# Editing a nanobody against a Pseudomonadota cupin

Target, a cupin from Pseudomonadota: MNDPTNRTLAPLDTFHLNPAELVVETVRAVEGVVQQGQLSVQVLMVTEELVMLKVWRKKGLIDPSHVHQDHESVATLISGRMRNRIGDEEFVSEAGSVWRHSPGVVHSSEALEDCVQIEVKTPARKTWA

Starting nanobody, numbered sequentially along the chain: QVQLVESGGGLVQAGGSLRLSCAASGYTDGIINVGWFRQAPGKEREGVAAMYIRTGSTLYADSVKGRFTISRDKGKNTVYLQMDSLKPEDTATYYCAALYYDEKGFPDEQWGQGTQVTVSS

Co-folded model of the target and the binder:
Amino acid sequence: MNDPTNRTLAPLDTFHLNPAELVVETVRAVEGVVQQGQLSVQVLMVTEELVMLKVWRKKGLIDPSHVHQDHESVATLISGRMRNRIGDEEFVSEAGSVWRHSPGVVHSSEALEDCVQIEVKTPARKTWA
Amino acid sequence: QVQLVESGGGLVQAGGSLRLSCAASGYTDGIINVGWFRQAPGKEREGVAAMYIRTGSTLYADSVKGRFTISRDKGKNTVYLQMDSLKPEDTATYYCAALYYDEKGFPDEQWGQGTQVTVSS
Repeated sequence: MNDPTNRTLAPLDTFHLNPAELVVETVRAVEGVVQQGQLSVQVLMVTEELVMLKVWRKKGLIDPSHVHQDHESVATLISGRMRNRIGDEEFVSEAGSVWRHSPGVVHSSEALEDCVQIEVKTPARKTWA
Repeated sequence: QVQLVESGGGLVQAGGSLRLSCAASGYTDGIINVGWFRQAPGKEREGVAAMYIRTGSTLYADSVKGRFTISRDKGKNTVYLQMDSLKPEDTATYYCAALYYDEKGFPDEQWGQGTQVTVSS
């Protein structure tokens, strides 16, 4: 169940957790841009500055071009293959690939296989709904 | 794959009650949550209630808090929505949906066919 108006992420007060009981959300939109396919996220850790996510991208998911003016993120692909476009660069990510999204840089992607990725972003609030 | 079947809809007077059922079958071991959604004619589909299966935690839309209760049987293959103090604005097609990990550990969604609830004044 999504609440598209609630972007707040409260910092966790534990140093450690196991993700078995953590919420998994289906994502409809990122920064107001509707996703084309199935995208799911799990918030793994939240601090005052950072949020760490596990992200699942179903084969065929298109994350259309969008930009975050006030966020930065870094990500690594755990499994799968995806095509990324970041600024003017396009490349295929595979397991072990890393990338970043800087503020103001337009980006998009397409899942070529089912993908699992870890992402860390700042500030600690949702860019998805 | 998971299959979901809703039942229990019908016509009821304002102030009345109904209980919806969502029976899950097939590959049910990976169910993360089961939720109820509704869509009235000319309106967007909205979430109503959800339950996380491993913890039993529940979530409700503000418009139904205190009136609707989501629950499950001990087998955890059937989820219910008890709807009390029904109002005409609760009239909608009600759907259950499950988010589940498939056999490869990947989240996927499954939706039921929907059941009609009509609340008359």

All structures and binding effects described here are model predictions, not experimental measurements.

## Step 1: R54L/P107G

R54L in CDR2 and P107G in CDR3 were predicted to be deleterious. They removed a charge and loosened a loop, but neither the variant nor the start could be placed reliably on the target, so contacts offered no explanation. The start remained the working design.

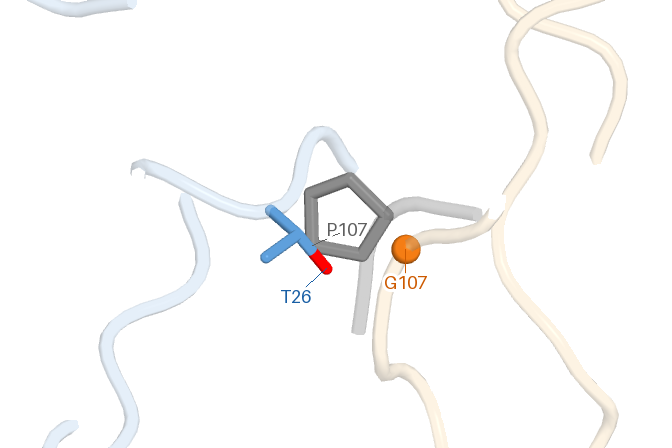
P107G near target T26, with the old binder laid onto the new pose; close-ups show old side chains in gray, new ones in orange and target residues in blue. Throughout, dashed lines are the polar contacts of just the one model drawn; a bond that most other predictions lack is treated as absent in the text.

## Step 2: I32K/L59V/D102N

I32K/L59V/D102N, spread across the three CDRs, underperformed in silico and was dropped. The edits made the binder more positive and shortened a hydrophobic side chain. With the pose still uncertain, the cause was unclear.

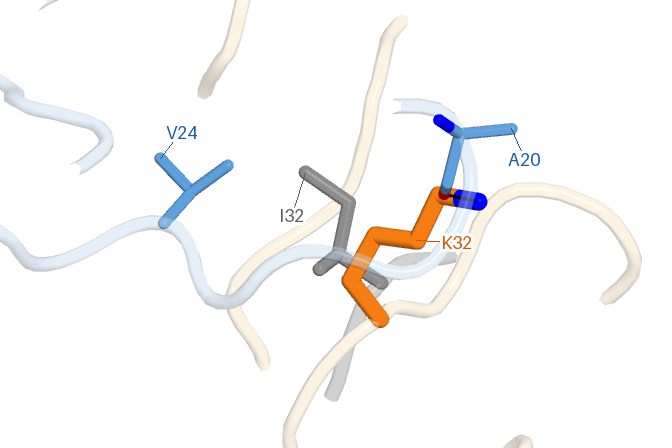
I32K with target A20 and V24.

## Step 3: Y101K/E109S

Y101K/E109S was predicted to bind worse and was discarded. CDR3 exchanged an aromatic ring for a positive charge and lost an acid, again without a dependable pose to interpret.

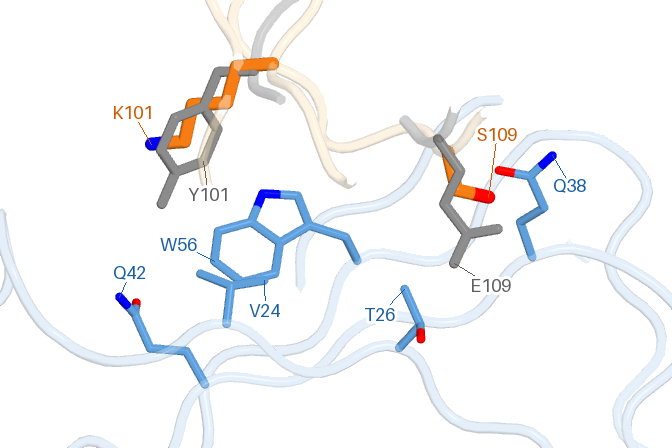
Y101K and E109S with target V24, T26 and W56.

## Step 4: I32L/F106W

I32L/F106W came out behind in the prediction and was set aside. Reshaping a CDR1 side chain and enlarging a CDR3 ring left the binding mode unresolved.

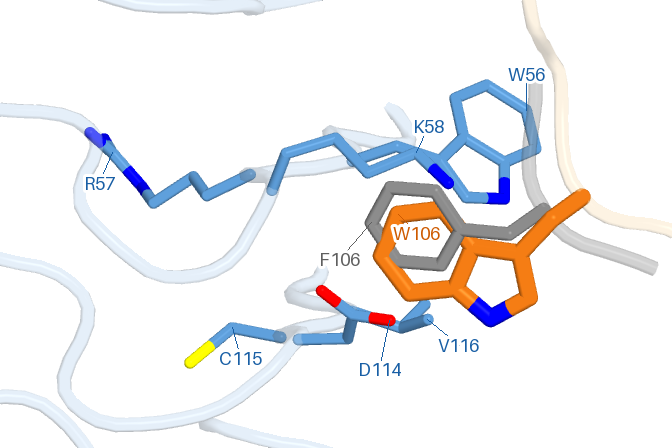
F106W with target W56, K58 and V116.

## Step 5: R54V/Y101W

R54V/Y101W was predicted to bind better and became the working design. A credible pose emerged, with binder V54 against target E21, in a helix, and binder W101 against target V24 and W56. The broad indole ring plausibly suited that hydrophobic surface, although the two edits' contributions could not be separated.

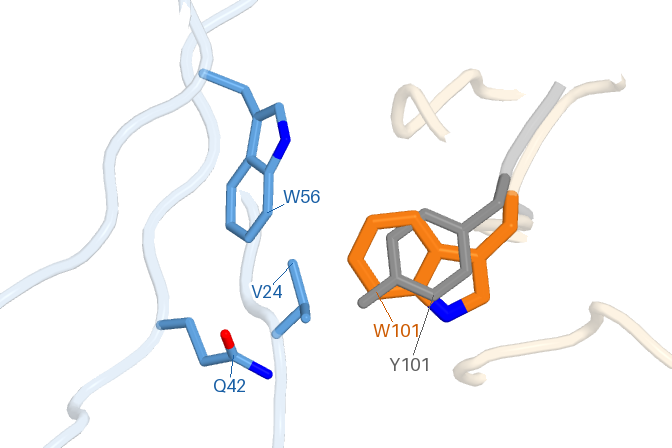
Y101W with target V24, Q42 and W56.

## Step 6: W101V/F106Q

With W101V/F106Q, the modelled interaction got much weaker, and both edits were rejected. Binder W101 had covered target V24 and W56, while F106 had lain across target W56 to K58 and D114 to V116. The variant had no reliable pose. Replacing both rings with a small and a polar side chain probably removed too much nonpolar surface.

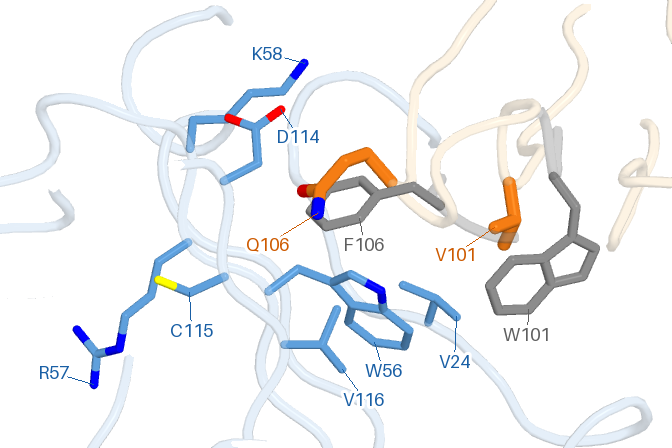
W101V and F106Q with target V24, W56, K58 and V116.

## Step 7: K104N/F106M

K104N/F106M, both in CDR3, outperformed the working design in silico and replaced it. Binder K104 had formed a salt bridge with target D114, which N104 only grazed. M106 kept the packing against target W56, R57, K58 and D114 but no longer reached C115 or V116. Elsewhere, binder E109 gained a hydrogen bond to target T26. Flexible methionine may have let the loop settle better, but the contacts did not clearly explain the gain.

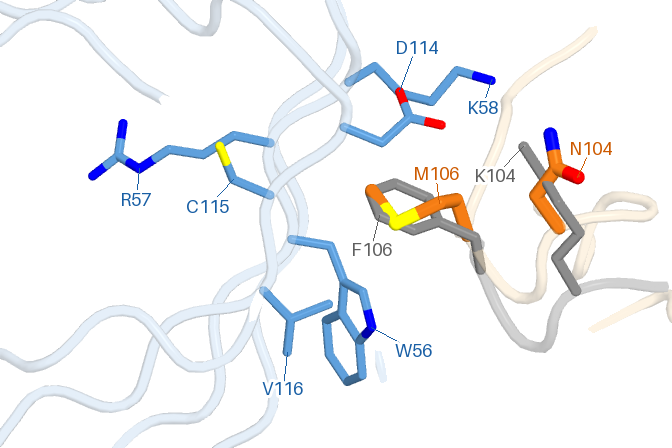
K104N and F106M with target W56, K58 and D114.

## Step 8: N33D/Y52F/L59I

N33D/Y52F/L59I was predicted to bind worse and was not kept. In CDR1, N33 had hydrogen-bonded to the backbone of target V24, whereas D33 made only marginal contact. Binder F52 and I59 preserved the packing against target V23 and M1, respectively, but binder L99 lost touch with target E25. Aspartate lacks asparagine's side-chain hydrogen-bond donor, making N33D a plausible but unisolated cause.

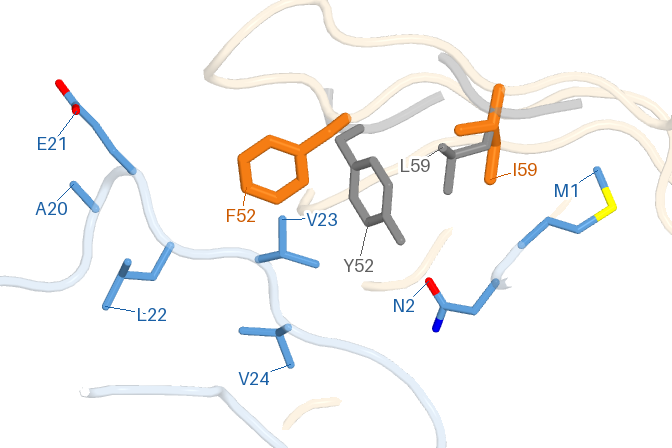
Y52F and L59I with target M1 and V23.

## Step 9: D102E/P107I/D108E

D102E/P107I/D108E fell far behind in the prediction, leaving the working design unchanged. Binder D102 and D108 had both formed salt bridges with target K58, and P107 had nestled against target V24, S40 and W56. No trustworthy pose remained. Since the charges were preserved, the longer acids or the loss of proline's rigidity may have disturbed the fit of CDR3.

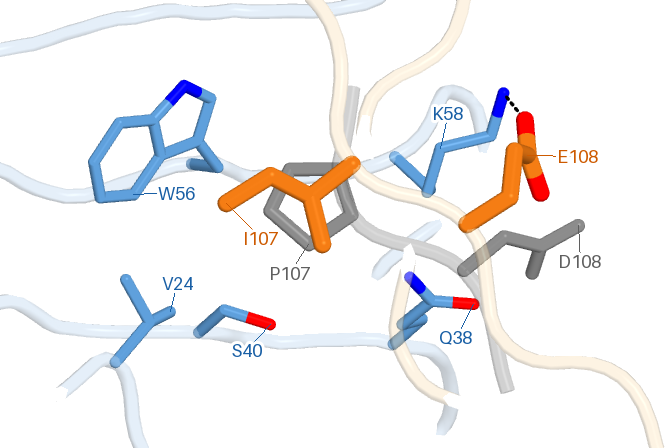
P107I and D108E with target V24, S40, W56 and K58.

## Step 10: L59M

L59M was predicted to be neutral, and leucine stayed. Binder L59 had rested against target M1, while M59 found no consistent partner. That contact with the target's N-terminus therefore seemed to contribute little.

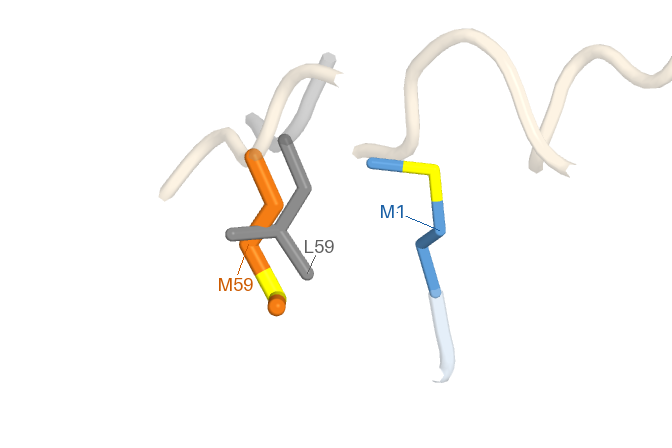
L59M with target M1.

## Step 11: Y52A/S57K/E109W

Y52A/S57K/E109W was predicted to be beneficial and was carried forward. The pose shifted. Binder Y52 had leaned on target V23, whereas A52 sat against L22. K57 brushed target L22 and V23, where S57 had made no lasting contact. W109 retained the hydrogen bond to target T26 but gave up E109's salt bridge with target R28.

Binder N33 and T55 gained hydrogen bonds to the backbone of target L22 and E21, respectively, and L59 now met target V23. In exchange, binder L99, W101 and P107 lost packing against target E25, V24 and S40, respectively. Removing the bulky tyrosine may have let CDR2 approach this stretch more closely, though no edit was tested alone.

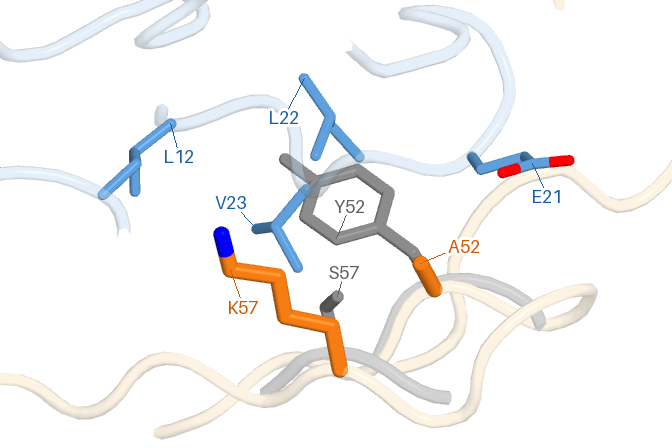
Y52A and S57K with target E21, L22 and V23, with the old binder laid onto the new pose.

## Step 12: A52S/K57L/P107Q

A52S/K57L/P107Q was predicted to bind far worse and was abandoned. Binder A52 and P107 had packed against target L22 and W56, respectively, with K57 lightly touching L22 and V23. The variant could not be placed with confidence. Putting polar groups at two nonpolar contacts was one possible cause.

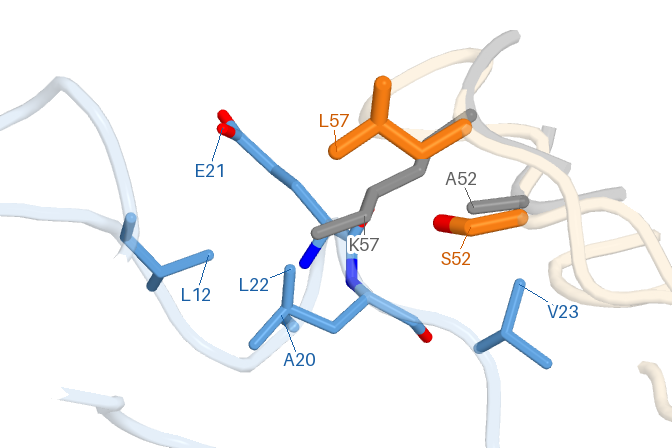
A52S and K57L with target L22 and V23, with the variant laid onto the earlier design's pose.

## Step 13: N33R/K57F

N33R/K57F underperformed heavily in silico, so the working design stood. Binder N33 had hydrogen-bonded to the backbone of target L22 and V24 while lying against V23, and K57 had only skimmed the target. The pose became uncertain. Arginine was probably too long to reproduce the short amide's bonds, although the new ring at 57 could also have interfered.

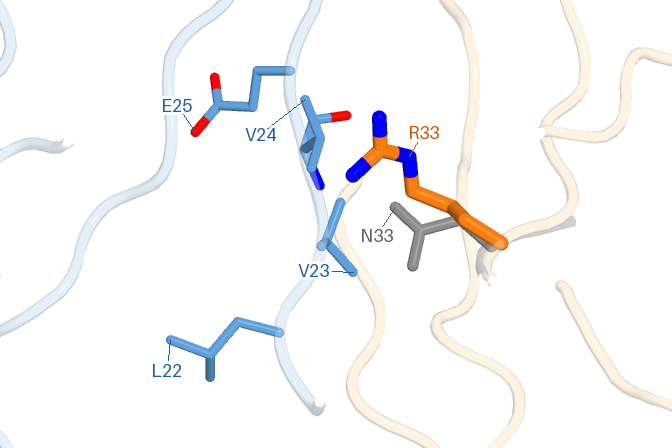
N33R with target L22, V23 and V24, with the variant laid onto the earlier design's pose.

## Step 14: A52Y/M106I

The modelled interaction weakened sharply with A52Y/M106I, and neither edit was retained. The variant had no convincing pose. Tyrosine, tolerated at 52 before the shift, may no longer have fitted where A52 met target L22. Branched isoleucine may also have been unable to follow M106 across target W56, R57, K58 and D114.

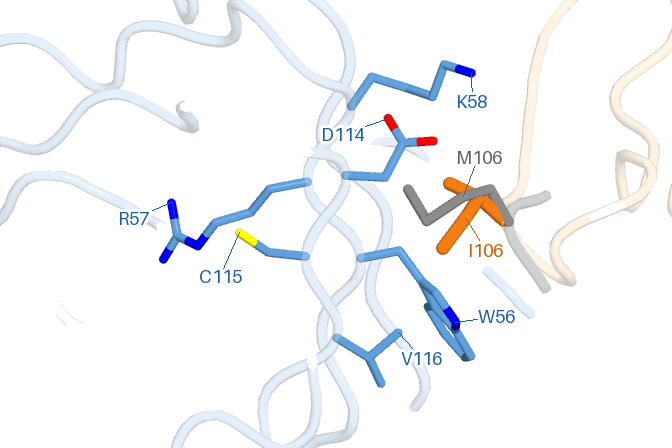
M106I with target W56, R57, K58 and D114.

## Step 15: W101T/W109Y

W101T/W109Y was predicted to be strongly deleterious and was rejected. Binder Y109 still hydrogen-bonded to target T26, but T101 had no stable contact where W101 had packed against target W56. As in step 6, this suggested that position 101 needed a large ring, though again a second edit was present.

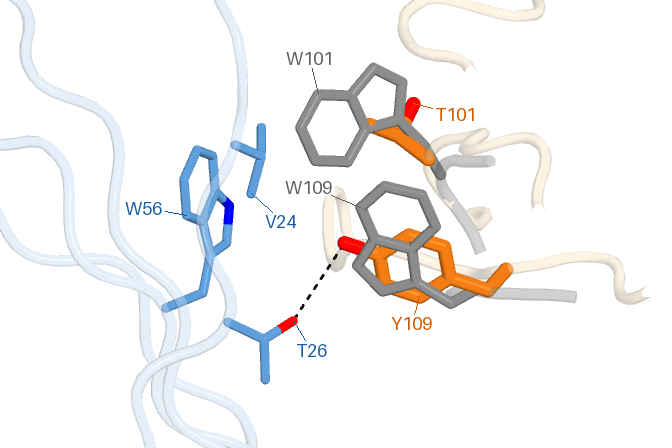
W101T and W109Y with target V24, T26 and W56.

## Step 16: T55K

T55K, in CDR2, came out ahead in the prediction and was adopted. Binder T55 had packed against target E21 and hydrogen-bonded to its backbone. K55 kept the packing and exchanged that bond for a salt bridge with E21. The gain belonged to this single edit, probably because lysine could lie along the glutamate while pairing with its charge.

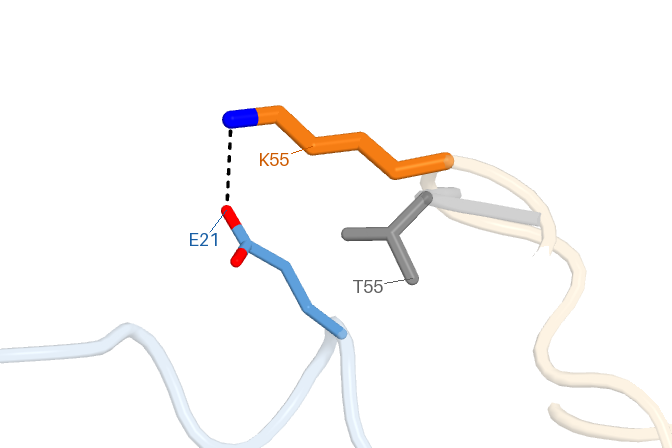
T55K with target E21.

## The resulting design

The best design carried Y52A/R54V/T55K/S57K/Y101W/K104N/F106M/E109W. It was predicted to bind far better than the start, with moderate confidence in the modelled interface.

Its sequence: QVQLVESGGGLVQAGGSLRLSCAASGYTDGIINVGWFRQAPGKEREGVAAMAIVKGKTLYADSVKGRFTISRDKGKNTVYLQMDSLKPEDTATYYCAALYWDENGMPDWQWGQGTQVTVSS

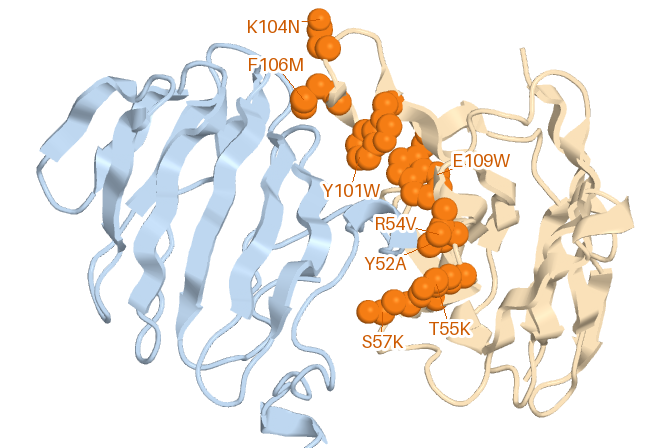
The whole final complex, with the target in pale blue, the binder in pale orange and side chains that differ from the start as orange spheres.

## What the predictions favor

Along target E21 to T26, the predictions favor close packing and backbone hydrogen bonds. Binder N33 supplied a short amide for the backbone of L22 and V24, small A52 fitted against L22, and V54 and positively charged K55 met E21. Binder K57, L59 and L99 lined the same stretch, while W109 and framework F37 covered T26. Framework D62 added a salt bridge with target R7.

Around target W56, they favor a large aromatic at binder 101, methionine at 106 and proline at 107, with the G105 backbone hydrogen-bonding to W56. The short acid D102 paired with target K58, despite lying near the like-charged D114.

They disfavor charged replacements for N33, small residues at 101, glutamine or isoleucine at 106, loss of P107, longer acids at 102 and 108, and polar or bulky replacements for A52. These warnings all came from combined edits, so they are less certain than the predicted benefit of lysine at 55.